The binder covered a surface made of two helices and the loop between them, on an antitoxin from Frigoribacterium. Each helix offered a hydrophobic patch bordered by charged and polar side chains, and the loop added a phenylalanine and a leucine.

Target sequence: MSKKIDAALKTLVKALEHHGEVMGDRPLSAKKAGRATERVRQAAAEYTLVVADKTGQPNPFVDFLDPETVRSLRGERDAIAAKKGTGSTEPSSSS

Starting sequence of the 94-residue minibinder: QSKVSILKIYIMMVFQQVLDILKGGSPNPKKYDILFKELAKRIESSKYSDDGMDALIEDNVNFLIDILKNLGVTNTDFLKRNIIRTLRSPAKQL

Predicted complex (target, then binder):
């Protein structure tokens, strides 16, 4: 196992364990919950970057980009492919 | 770990997602891997203080947008706005 992947994984596990402890508090502190949540997000981001660098595998968690931006990028990808591989298609437009 | 170092990680992850989407089904996926490595090196070498996080975001997004234009992407004003918005949300919590 890559030492970098293992270290990033351990950091993520610690962040998740702390998050679980904070979410179990009664009453729940909104400030602590927000910090615990951000700590998990940061550890997950580091883990996914190390995994991608070492293995080429994609983010196993949620996408960061909103769905509208993802759709736009997919449309641009498809438009680029169409320009390279497709001659004009001539449906009749004059009638 | 400084706020800037954390923000650089978020920038790299968002930019990777952008390039991975464009890479999907490409006849030359290695091109996108090379572009991402170049972007990651630039982001990592960026010299900003904790007070300059907005500039860090904007300067690196502008560099990405130039790459996207060279790849043939046309909707760059929309993409620039939304990528910056995506990055500013976690930056506000640092």
């Amino acid at each position: 196992m890559s030492k970098k992947i293992d270290a990033a994984l351990k950091t993520l596990v610690k962040a998740l364990e702390h998050h679980g402890e904070v979410m179990g508090d009664r009453p729940l502190s909104a400030k602590k919950a927000g910090r615990a949540t951000e700590r998990v997000r940061q550890a997950a981001a580091e883990y996914t970057l190390v995994v991608a660098d070492k293995t080429g595998q994609p983010n196993p968690f949620v996408d960061f980009l909103d769905p509208e931006t993802v759709r736009s990028l997919r449309g641009e990808r498809d438009a680029i492919a169409a320009k390279k591989g497709t001659g004009s298609t001539e449906p009749s437009s004059s009638s | 770990q400084s706020k800037v170092s954390i923000l650089k990680i978020y920038i790299m992850m968002v930019f990777q997602q952008v390039l991975d989407i464009l890479k999907g089904g490409s006849p030359n996926p290695k091109k996108y891997d090379i572009l991402f490595k170049e972007l990651a090196k630039r982001i990592e070498s960026s010299k900003y203080s904790d007070d300059g996080m907005d500039a860090l975001i904007e300067d690196n997004v502008n560099f990405l947008i130039d790459i996207l234009k060279n790849l043939g992407v046309t909707n760059t004003d929309f993409l620039k706005r939304n990528i910056i918005r995506t990055l500013r949300s976690p930056a506000k919590q640092l």

The binder's first helix ran from target A45 and L49, past F64, to L73 and R77. Its fourth helix and the preceding loop met target T69, S72 and E76. All structures and binding outcomes here were predicted by computer, not measured. Each mutant was made from and compared with the baseline, the best design up to that point.

## Mutant 1: positions 20 and 90

D20->E with P90->L was predicted to bind better, and both changes entered the baseline. Binder position 20 had no lasting contact with either acid in place, while L90 just grazed target R41. Removing a proline may have steadied the fourth helix, but the contacts explained little.

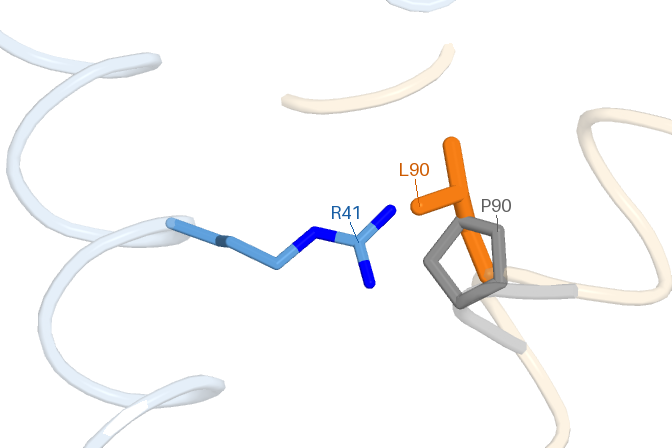
P90->L beside target R41, with the old side chain in gray, the new one in orange and the target residue in blue. These views use one predicted model apiece and draw its polar contacts as dashes; the description keeps to bonds found in a majority of the models.

## Mutant 2: positions 78, 79 and 93

F78->Q, L79->W and Q93->F together were expected to hurt and were dropped. Binder F78 had rested against target E68 and S72, whereas glutamine only brushed E68. W79 reached more of that helix, but the binder's T74 and N75 lost hydrogen bonds to target E76 and S72, perhaps through crowding. Binder position 93 also traded a hydrogen bond to target R41 for packing against E38.

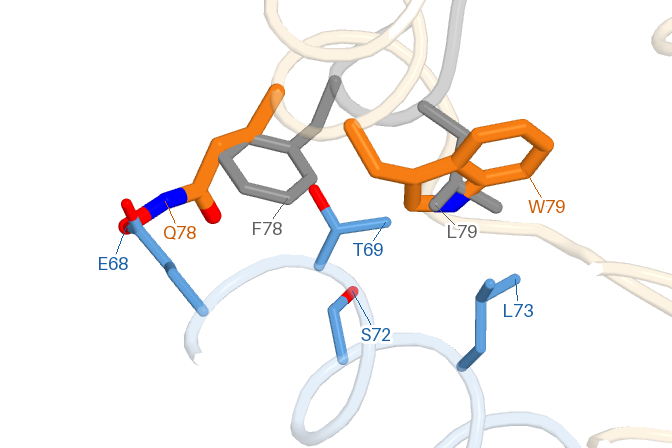
L79->W and F78->Q with target E68, T69, S72 and L73.

## Mutant 3: positions 13, 16 and 18

With M13->E, Q16->I and V18->W, predicted binding was improved, and all three were kept. Binder M13 had lain against target A45 and F64. Glutamate retained F64, packed against L49 and A52, and hydrogen-bonded to target T48 and N59, whose hydroxyl and amide are natural partners for a carboxylate.

Binder I16 settled against target A52 and D53, where glutamine had hardly reached A52, and W18 extended valine's contact with target L73 to T69. Any of the three could have contributed.

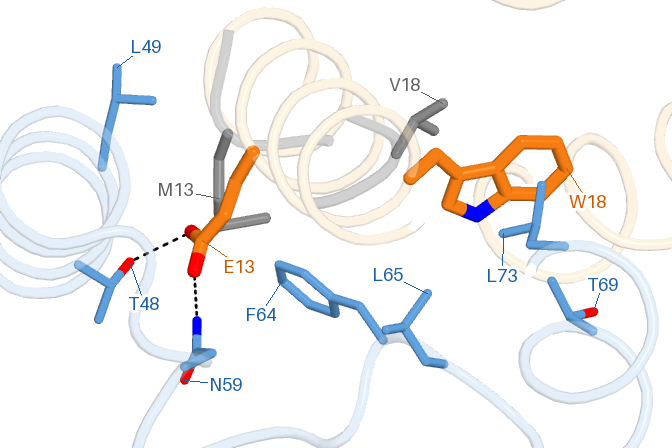
M13->E and V18->W with target T48, L49, N59, F64, L65, T69 and L73.

## Mutant 4: positions 1 and 71

Q1->L with L71->A was predicted to bind worse, so the baseline stood. Binder L1 packed against target Q42, replacing a faint touch on E38, while A71 lost leucine's marginal contact with target I80. These small differences did not explain the result, though alanine may have weakened the binder's own packing.

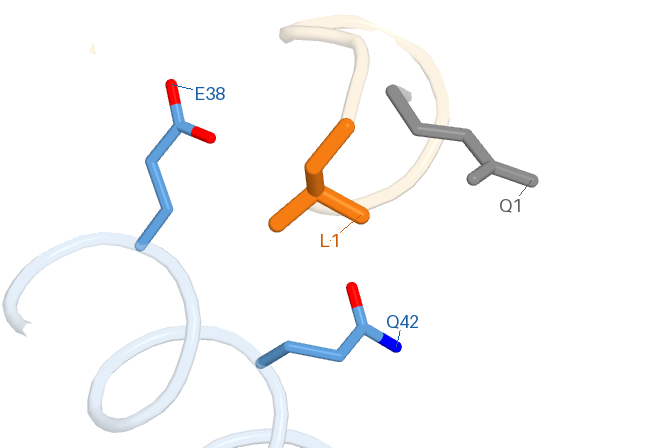
Q1->L with target E38 and Q42.

## Mutant 5: positions 1, 74 and 82

Q1->M, T74->S and N82->I were predicted to be very damaging as a set and were discarded. The mutant could not be placed reliably on the target. In the baseline, binder T74 had hydrogen-bonded to target E76, and N82 to target T69. An isoleucine side chain cannot make the latter bond, which was one plausible cause.

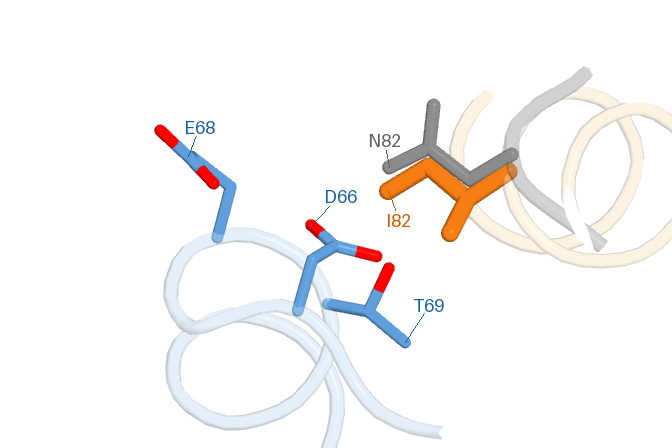
N82->I laid onto the baseline pose, with target D66, E68 and T69.

## Mutant 6: positions 13 and 36

After E13->N and F36->H, predicted binding was sharply reduced, and neither was retained. The shorter, neutral N13 lost the hydrogen bonds to target T48 and N59 and only skimmed F64. The binder shifted, and its I6 and I9 lost contacts too. H36 gave up just a slight touch on target D53, making position 13 the likelier cause, although histidine could have disturbed the fold.

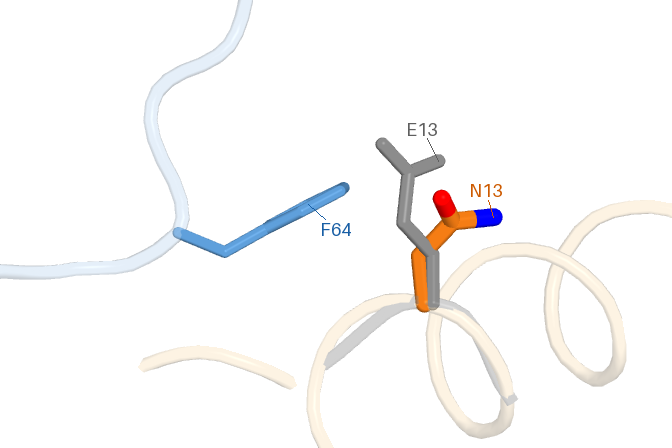
E13->N near target F64, with the old binder laid onto the new pose.

## Mutant 7: positions 78 and 79

F78->P with L79->M was expected to hurt and was set aside. Proline lost the ring's packing against target E68 and S72, while M79 kept target L73 and added S72. The hydrogen bonds from binder N75 and N82 to target S72 and T69 disappeared. As in mutant 2, removing F78 coincided with the loss of nearby polar contacts.

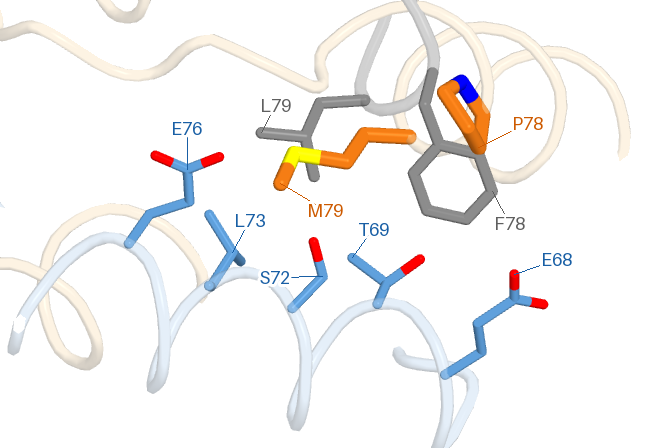
L79->M and F78->P with target E68, T69, S72, L73 and E76.

## Mutant 8: positions 22 and 82

The mutant carrying L22->E and N82->R was predicted to bind far worse and went no further. No trustworthy arrangement of the complex emerged. Binder L22 had lain against target L73 and R77, and a carboxylate may have suited the leucine poorly despite the nearby positive charge. Arginine may also have been too long to reproduce binder N82's bond to target T69.

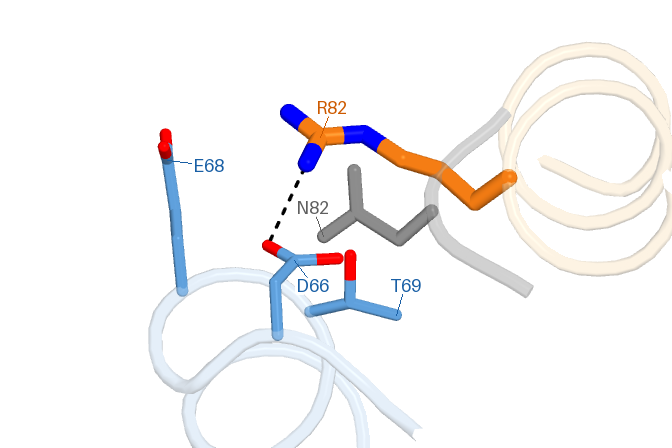
N82->R with target D66, E68 and T69.

## Mutant 9: positions 13 and 18

E13->M and W18->V, both returns to starting residues, were expected to hurt badly, and the baseline was retained. In a shifted pose, binder M13 touched target F61 and F64 without the bonds to T48 and N59, and V18 held target L73 but lost T69. Binder I16 remained yet lost target A52, suggesting that it could not sustain mutant 3's gain alone.

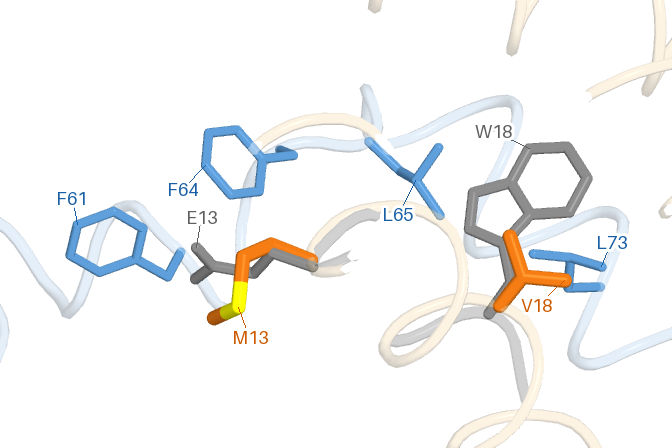
E13->M and W18->V with target F61, F64, L65 and L73, the old binder laid onto the new pose.

## Mutant 10: positions 13 and 49

Pairing E13->M with S49->G greatly reduced predicted binding, and the pair was dropped. The binder's placement became uncertain. Its S49 had made no steady target contact, so suspicion again fell on losing E13's bonds to target T48 and N59. A loop loosened by glycine could not be excluded.

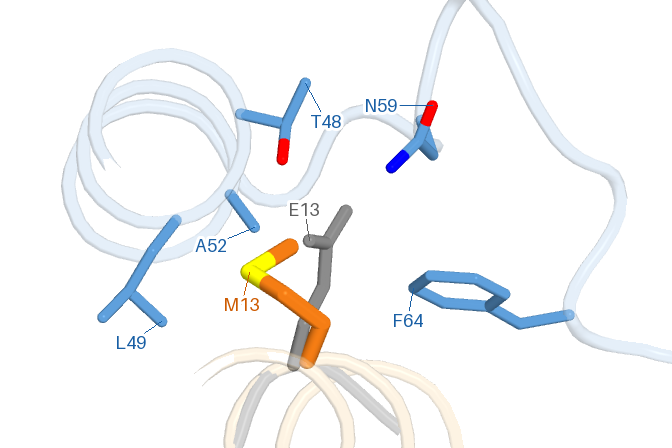
E13->M laid onto the baseline pose, with target T48, L49, A52, N59 and F64.

## Mutant 11: positions 20, 25 and 94

The combination of E20->I, G25->Y and L94->Y was predicted to be highly damaging and was not kept. It gave no dependable pose, and the old contacts offered little explanation: binder E20 had leaned on target G56, L94 had grazed target R41, and G25 had no regular partner. The binder's loop may have needed glycine's backbone freedom.

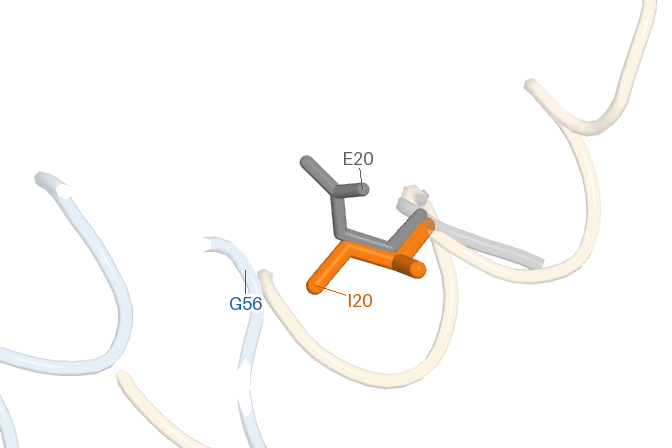
E20->I laid onto the baseline pose, with target G56.

## Mutant 12: positions 10 and 14

With Y10->M and V14->M, the design was predicted to bind much worse, leaving the baseline in place. Both original residues had packed against target F64. M14 still did, but M10 scarcely reached it, and binder E20 lost target G56. Flexible methionines may have enclosed the ring less well than an aromatic and a compact valine, though the visible losses were modest for so large a drop.

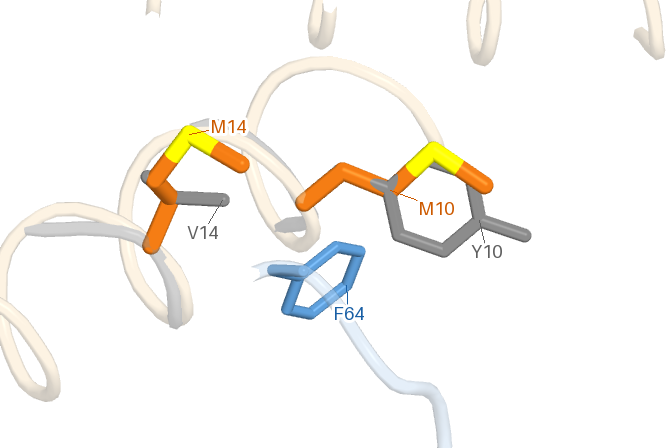
Y10->M and V14->M around target F64, with the old binder laid onto the new pose.

## Mutant 13: positions 9 and 79

I9->Y with L79->S was expected to hurt severely and was rejected. Both positions kept their packing partners and gained hydrogen bonds, Y9 to target T48 and N59 and S79 to target S72. However, the binder moved, gaining contacts at target I80 and A81 while its I6, Q17 and W18 lost target Q42, F64 and T69, respectively. Tyrosine may have competed for binder E13's partners, and serine offered less hydrophobic surface.

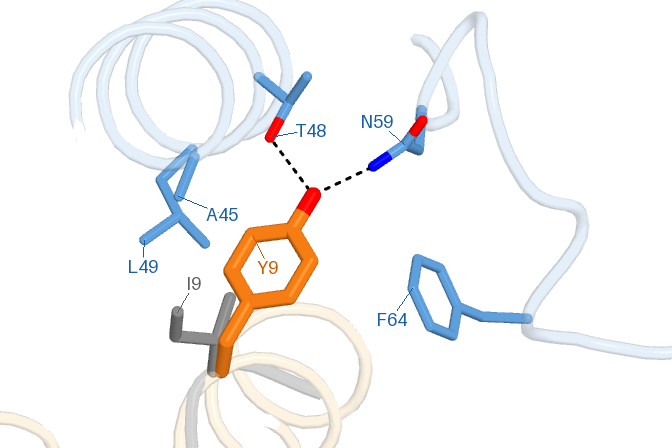
I9->Y with target A45, T48, L49, N59 and F64, the old binder laid onto the new pose.

## Mutant 14: positions 17 and 62

Q17->E with N62->D was predicted to be advantageous, and this became the baseline. Binder E17 preserved glutamine's packing against target F64 and L65, added P58, and hydrogen-bonded to the backbone of target N59. Binder position 62 had no persistent contact before or after. The likelier source of the gain was therefore E17, whose carboxylate is well suited to a backbone NH.

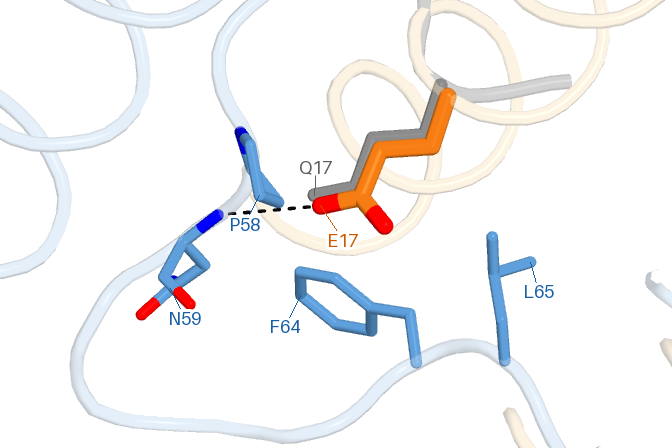
Q17->E with target P58, N59, F64 and L65.

## Mutant 15: positions 14 and 27

V14->L and P27->R left predicted binding much reduced and were not adopted. The complex could not be modelled with confidence. Binder V14 had sat against target F64, and, as in mutant 12, a larger residue may not have fitted. Binder P27 had no stable target contact but could have shaped its own loop.

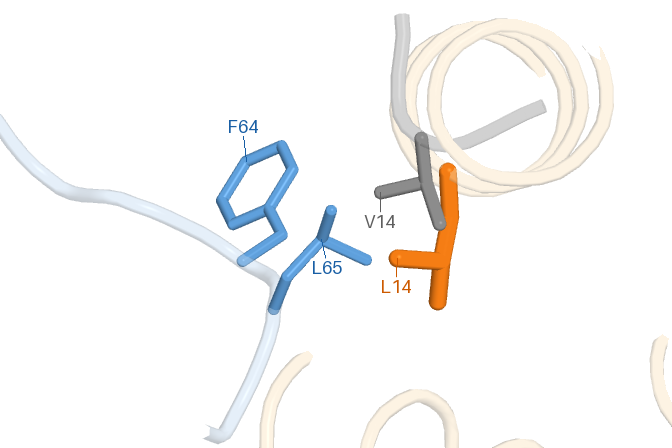
V14->L with target F64 and L65.

## Mutant 16: positions 22, 24 and 72

The design with L22->D, G24->Q and G72->E was predicted to bind far worse and was discarded. Without a reliable pose, only the old contacts offered clues. An acid again replaced the leucine that had covered target L73 and R77. Binder G24 had lightly touched target R77, and G72 target E76 and I80, so new side chains there may have crowded the target or strained the loops.

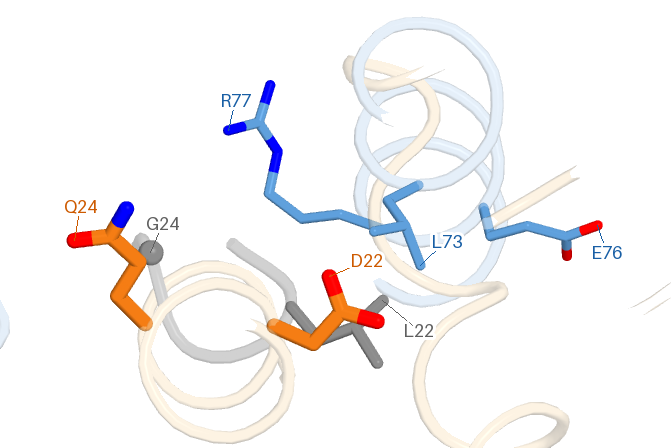
L22->D and G24->Q laid onto the baseline pose, with target L73, E76 and R77.

## The resulting design and what the target favored

Mutant 14 was the best design overall and was predicted to bind far better than the start, with a confidently modelled interface. It carried M13->E, Q16->I, Q17->E, V18->W, D20->E, N62->D and P90->L.

Final sequence: QSKVSILKIYIMEVFIEWLEILKGGSPNPKKYDILFKELAKRIESSKYSDDGMDALIEDNVDFLIDILKNLGVTNTDFLKRNIIRTLRSLAKQL

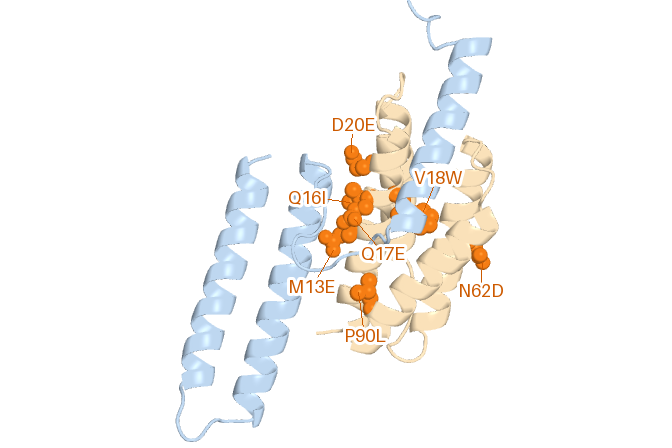
The final complex, with the target in pale blue, the binder in pale orange and the side chains that differ from the start as orange spheres.

No change was tested alone, so preferences at single positions remained inferences. The predictions favored a first helix with glutamates at 13 and 17, the former bonding to target T48 and N59 and the latter to the N59 backbone. Around them, they favored largely hydrophobic binder residues: I9 and M12 on target L49, I16 on target A52, an aromatic Y10 and a small V14 on target F64, and W18, I21 and L22 around target L73. Alongside, binder F78 and L79 supplied packing, while the short polar T74, N75 and N82 bonded to target E76, S72 and T69, respectively.

The predictions disfavored mutants that replaced the binder's E13 or F78, enlarged V14, put an acid at 22, swapped out L79 or N82, or altered loop glycines near the interface. They favored new hydrogen bonds where the existing pose was preserved, but not where those bonds came with a shift across the target.